User: The target is a cyclophilin-like fold protein from Microbacteriaceae.

Target sequence: MPDSNGTPITLTIDDQVITATLHDNPAANALAQQLPLTLTFDDFNSVEKIATLASPPSMDGMPTGADPEIGDIGLWAPGGNLVLYYGDVGYWNGIARLGTFDDVAAIKALSGPFTVTITTQ

Starting minibinder: SDFAERILEGLSEDDAEEFKEAYKDAAKNADSNDDFADDMKEILKEFGIKLESDEELPMFIRTIYYLAKQ

Here is the predicted structure of the unmutated complex.
């Protein structure tokens, strides 16, 4: 069943609506239980947009690290951050893959800090 | 973040140039990001650089990695 593996979510940025999906894993499920969230993202290293979570998920039940792909939603556990990846970062201990978002180009093109409201569909 | 550049500003010009050469060599020779992180910890020790908190180290190492690849 196509959608049994994840939770459909929406990223709303001003007038833009970007669809996304959270995976069915312990960290992604913990994030999903906090929705809706409103977070401020900013650019980090020209490869990702990063926001700080007030209550970051635990890495319990997750692999030690991951090599995220462009279009992944991730957790950066050492900083307690939610991440939208638009560039290649490689494998790092402390990264958890939480889901995917559509329209990477729209996220990459954003300049300066921006606010995202994250809701379930 | 600019904190990697703040660290460089705290070094003499000669030390900053040596530090940059060291992290570029570490990035070139590392077989993995874990190897790079281990090398960077040793390089920070050699240059007497202390970060203000344990949480700064992972962000610093990732930032230096991307600077070294430019």
């Amino acid at each position: 069943m196509p959608d049994s593996n994840g939770t459909p979510i929406t990223l709303t940025i001003d007038d833009q609506v970007i669809t996304a999906t959270l995976h069915d894993n312990p960290a992604a499920n913990a994030l999903a239980q906090q929705l809706p969230l409103t977070l401020t993202f900013d650019d980090f290293n020209s490869v990702e947009k990063i926001a700080t979570l007030a209550s970051p998920p635990s890495m319990d039940g997750m692999p030690t690290g991951a090599d995220p792909e462009i279009g992944d939603i991730g957790l950066w556990a050492p900083g307690g951050n939610l991440v939208l990846y638009y560039g290649d970062v490689g494998y790092w201990n402390g990264i958890a893959r939480l889901g995917t978002f559509d329209d990477v180009a729209a996220i990459k093109a954003l300049s300066g800090p921006f606010t995202v409201t994250i809701t379930t569909q | 973040s600019d904190f990697a550049e703040r660290i460089l500003e705290g070094l003499s010009e000669d030390d900053a140039e040596e530090f940059k050469e060291a992290y570029k060599d570490a990035a070139k020779n590392a077989d993995s990001n874990d190897d790079f992180a281990d090398d960077m910890k040793e390089i920070l020790k050699e240059f007497g650089i202390k970060l203000e908190s344990d949480e700064e180290l992972p962000m610093f190492i990732r930032t230096i990695y991307y600077l070294a690849k430019q």

Every structure and outcome here is a computer prediction, not a laboratory measurement.

In the first trial, would the binder mutations E55A/Y66R be worth keeping?

Expert: Not especially; predicted binding barely changes. The starting design has no reliable placement on the target. In the variant, both changes lie in helix 4: R66 rests against target N45 and hydrogen-bonds to its backbone, while A55 only grazes target P78 and G79. These contacts bring no clear gain, so the start remains the working design.

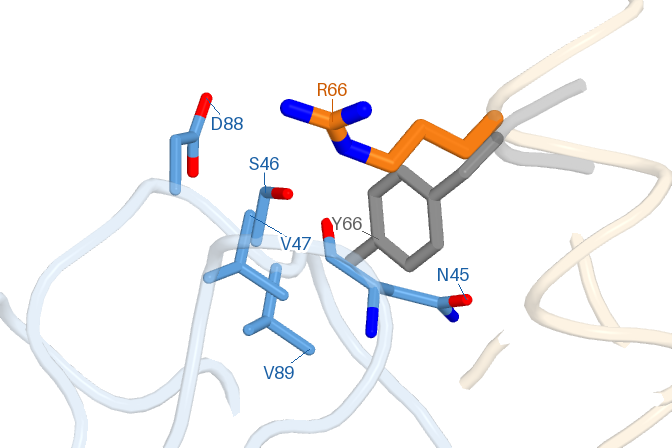
Y66R near target N45, S46 and V47, with the old side chain gray, the new one orange and target residues blue. In every panel, a dashed line is a polar contact in that particular model; only those that persist from model to model count as bonds in the text.

User: Consider S1L/N33H. Does it raise, lower or preserve binding?

Expert: It lowers predicted binding. The pair puts a hydrophobic leucine at the binder's N-terminus and an imidazole ring in place of a small amide in helix 3. Neither version docks convincingly, so contacts cannot explain the decline.

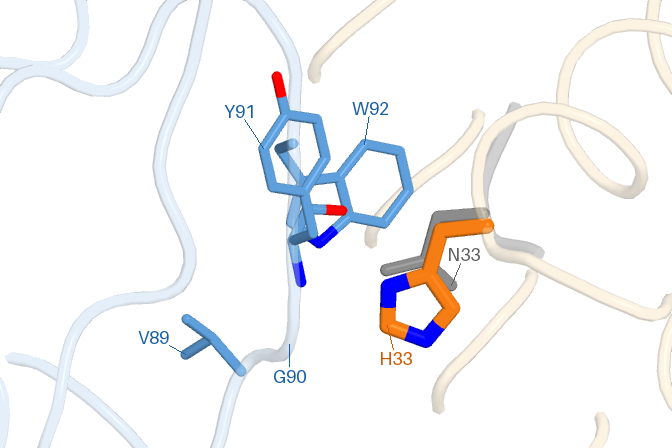
N33H near target V89, G90, Y91 and W92.

User: Does the S1W/N33V variant hold the target more tightly?

Expert: Seemingly not; its modelled grip loosens. The same positions now carry a bulky aromatic and a branched hydrophobic side chain. Again no dependable binding mode emerges, and the two effects cannot be separated.

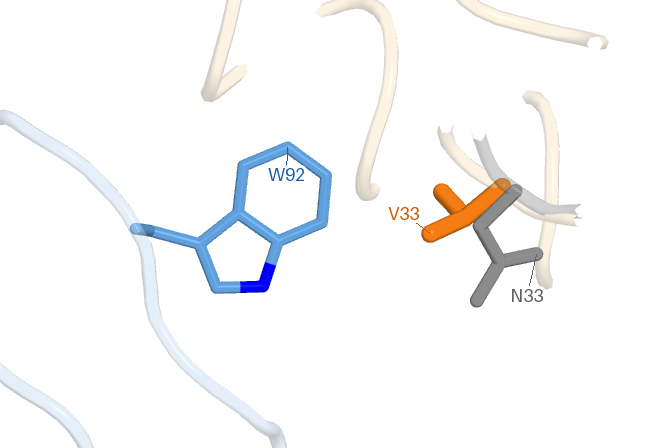
N33V near target W92, with the two binders overlaid.

User: How would you rate D34T/Y66F?

Expert: Harmful, according to the prediction. It removes a negative charge from helix 3 and a hydroxyl from helix 4, but the binder's placement stays uncertain, leaving no contacts to interpret.

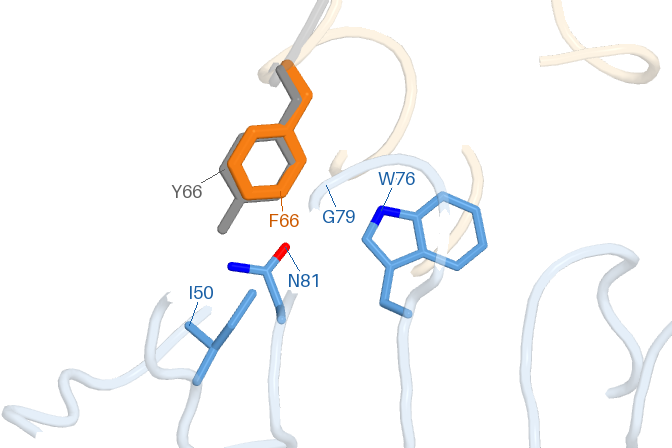
Y66F near target I50, W76, G79 and N81, with the two binders overlaid.

User: If the working design acquires D34S/R62F, which way does binding move?

Expert: Downward, the prediction suggests. Serine replaces the helix 3 aspartate, and an aromatic ring replaces a charged arginine in helix 4. The binder still finds no settled position, so the cause is unclear.

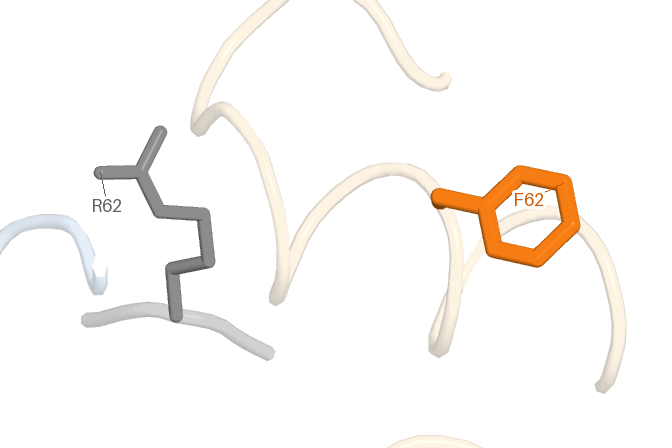
R62F with the two binders overlaid and no target residue near enough to draw.

User: Would E55Y/P58L be worth adopting?

Expert: Yes, predicted binding improves, and the binder now has a defined position. In helix 4, Y55 lies against target W76 and G79, and L58 against target W76 and P78. An aromatic ring and a leucine plausibly suit this largely nonpolar patch, and removing proline may steady the helix, though neither mutation is tested alone. This becomes the working design.

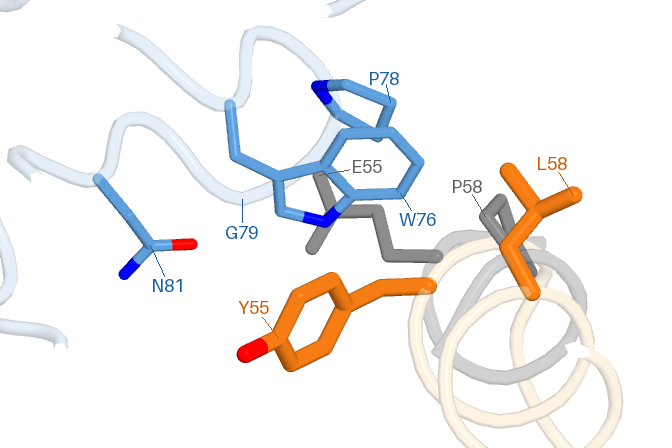
E55Y and P58L near target W76, P78, G79 and N81.

User: What does Y55F/L58A do to binding?

Expert: It sharply lowers predicted binding. Binder Y55 and L58 cover the patch around target W76; with the tyrosine's hydroxyl removed and the leucine cut to a methyl, the binder no longer docks reliably. Lost bulk at 58 is a plausible cause, but the hydroxyl may matter too.

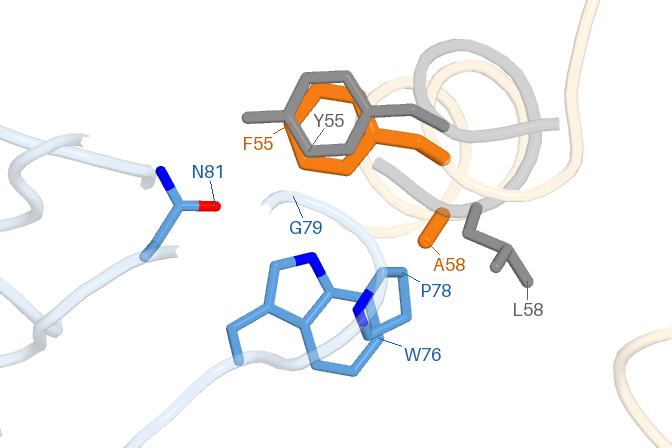
Y55F and L58A near target W76, P78, G79 and N81, with the two binders overlaid.

User: Does R62L/T63I give a tighter hold?

Expert: Seemingly not; the modelled grip loosens greatly. In helix 4, R62 lies against target F44, W76 and W92 and forms a salt bridge with target E48, while T63 touches and hydrogen-bonds to target N45. Leucine and isoleucine can make neither polar interaction, which may be why the variant has no trustworthy placement.

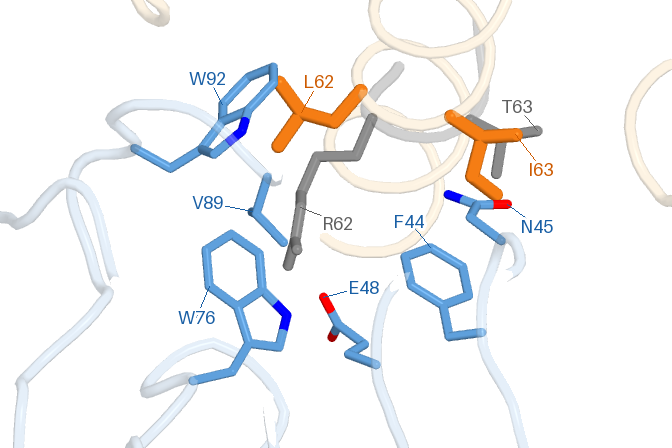
R62L and T63I near target F44, N45, E48, W76 and W92, with the two binders overlaid.

User: How does D2K/D34N rate?

Expert: Strongly beneficial, in the prediction. Binder D34 already touches and hydrogen-bonds to target N93. N34 keeps both interactions and adds a hydrogen bond to that residue's backbone, perhaps because an amide can donate as well as accept. The gain comes despite binder I61 losing contact with target W92.

Position 2, in helix 1, has no consistent target contact either way, but its charge reversal could contribute. Both mutations join the working design.

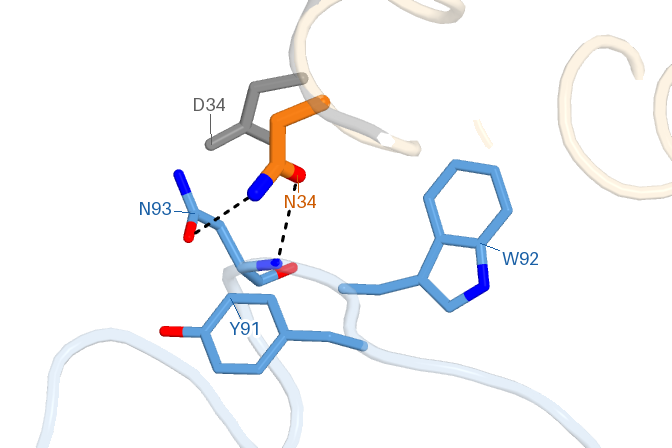
D34N near target Y91, W92 and N93.

User: Suppose it acquires N33Y/N34Q. Where does binding go?

Expert: Far downward, by the prediction. Binder N33 hydrogen-bonds to the backbone of target Y91 and rests on target W92, while N34 engages target N93. With tyrosine and glutamine there, no convincing complex forms. These short amides probably fit the target loop at a spacing that larger side chains cannot match.

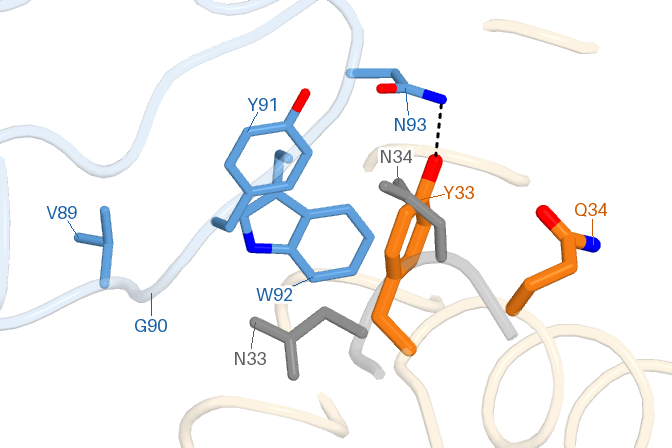
N33Y and N34Q near target Y91, W92 and N93.

User: Would F36W/Y55R be worth keeping?

Expert: No, predicted binding falls steeply, and the binder's position becomes uncertain. F36, in helix 3, only brushes target W92, so a larger ring might disturb the binder's own packing. Y55 covers target W76, P78 and G79, where a flexible, charged arginine may be a poor substitute. Either could be responsible.

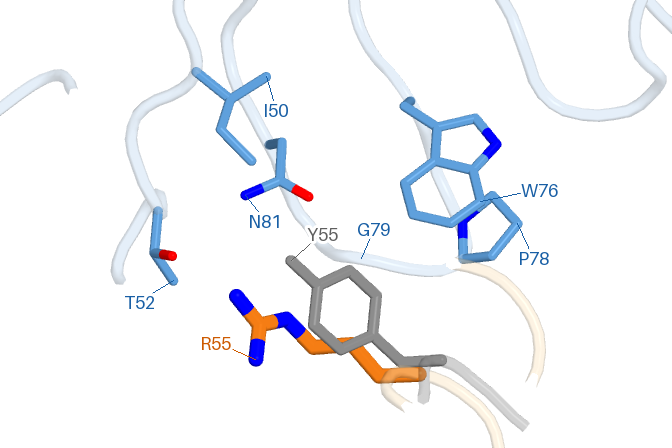
Y55R near target W76, P78, G79 and N81.

User: Consider K20E/L58E. Is binding raised, lowered or preserved?

Expert: Lowered, in the model. Position 20, in helix 2, stays out of regular contact with the target. E58 still touches target W76 and P78 as leucine does, but binder Y55 loses its contact with P78. A carboxylate likely suits this nonpolar surface less well, although the charge reversal at 20 may contribute.

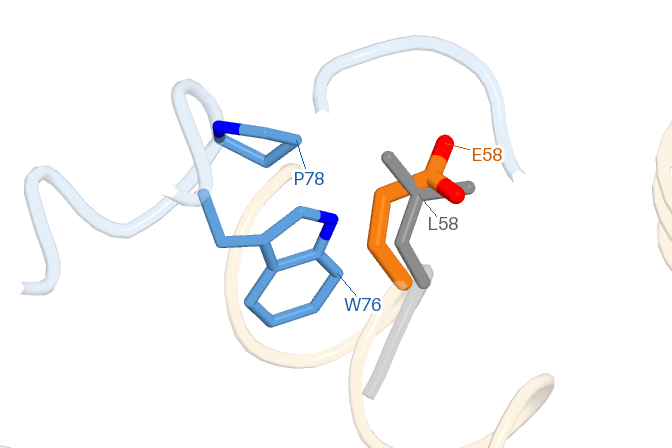
L58E near target W76 and P78.

User: Does the F3L/Y65F variant grip more tightly?

Expert: Seemingly yes; predicted binding improves. Position 3, in helix 1, makes no lasting target contact before or after, and F65 in helix 4 sits against target W92 just as Y65 does. The contacts do not explain the gain or show which mutation supplies it. Both are carried into the working design.

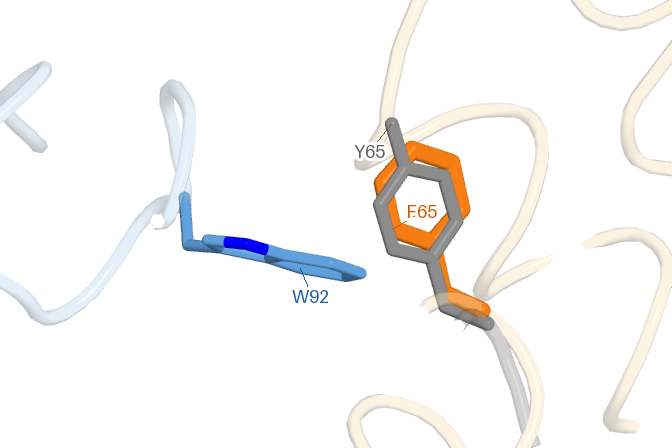
Y65F beside target W92.

User: What is your rating of A16K/Y66I?

Expert: Most likely neutral for predicted binding. Neither residue at 16, in helix 2, keeps contact with the target. Binder Y66 touches target N45 and V47, whereas I66 reaches only N45, suggesting that the V47 contact is dispensable. The working design stays as it is.

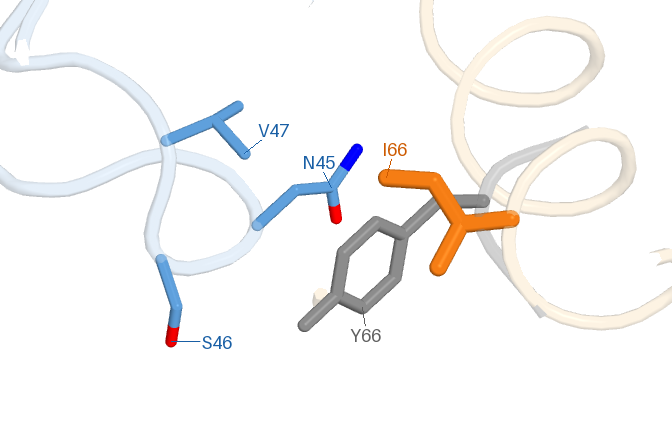
Y66I near target N45, S46 and V47.

User: With N33Y/T63Q, which direction would binding take?

Expert: Steeply downward, as modelled, with no reliable docking left. The pair replaces two small hydrogen-bonding residues: N33, which meets the backbone of target Y91 and the side of W92, and T63, which meets target N45. Larger side chains may crowd these sites. Both variants containing N33Y fare badly, but each carries a second interface mutation, so its share is unknown.

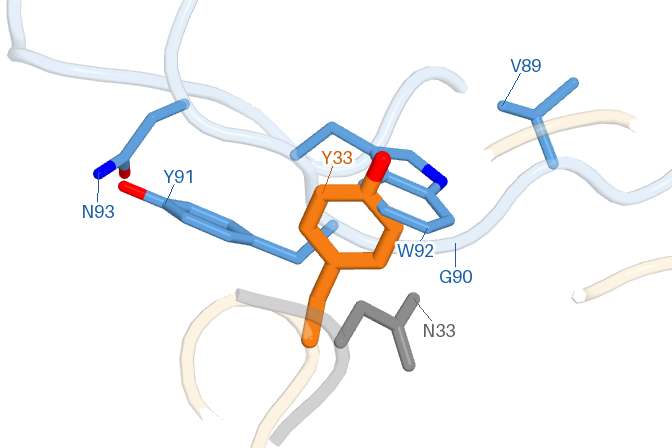
N33Y near target G90, Y91, W92 and N93, with the two binders overlaid.

User: Is F65I/Y66I worth adopting?

Expert: Not especially; computed binding hardly moves. I65 only skims target W92, where F65 packs against it, and I66 keeps target N45 but gives up V47. Elsewhere, binder Y55 gains a hydrogen bond to target N81 and binder N34 loses one to target N93. These shifts may offset each other, and the working design is unchanged.

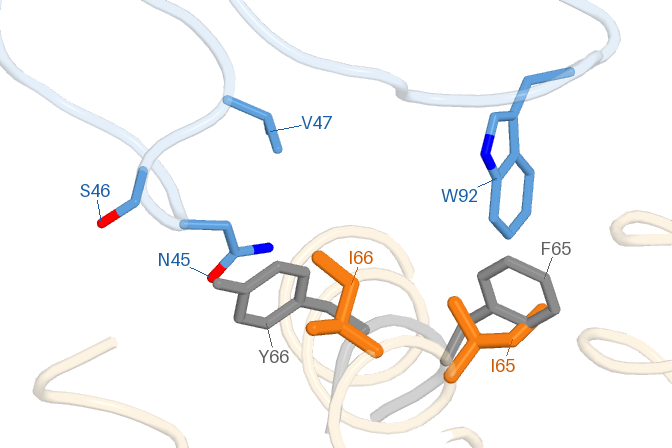
F65I and Y66I near target N45, V47 and W92.

User: Which design is best overall?

Expert: The one carrying D2K/F3L/D34N/E55Y/P58L/Y65F. It is predicted to bind far better than the start, with a confidently modelled interface.

Final sequence: SKLAERILEGLSEDDAEEFKEAYKDAAKNADSNNDFADDMKEILKEFGIKLESDYELLMFIRTIFYLAKQ

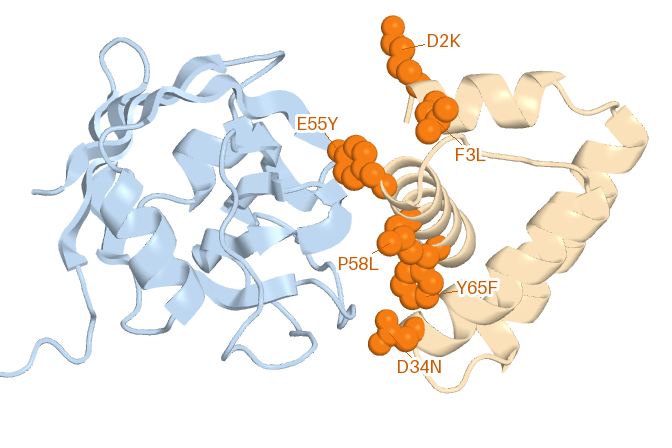
The final complex, with the target pale blue, the binder pale orange and side chains that differ from the start as orange spheres.

User: What does this target want from a binder?

Expert: The predictions favor nonpolar packing around target W76, supported by short hydrogen-bonding side chains. On binder helix 4, that means tyrosine at 55 and leucine at 58 over target W76, P78 and G79, with M59 against target F44 and W76. Arginine at 62 both packs against target aromatics and pairs with target E48, and threonine at 63 hydrogen-bonds to target N45. On helix 3, asparagines at 33 and 34 engage the target's Y91 to N93 loop, including its backbone.

Binder positions 65 and 66 look more forgiving: aromatic rings fit, but isoleucines do about as well. Since every mutation comes paired with another, the cautions are inferences. The predictions argue against charge at 55 or 58, shrinking 58, purely hydrophobic residues at 62 and 63, and larger side chains at 33, 34 or 63.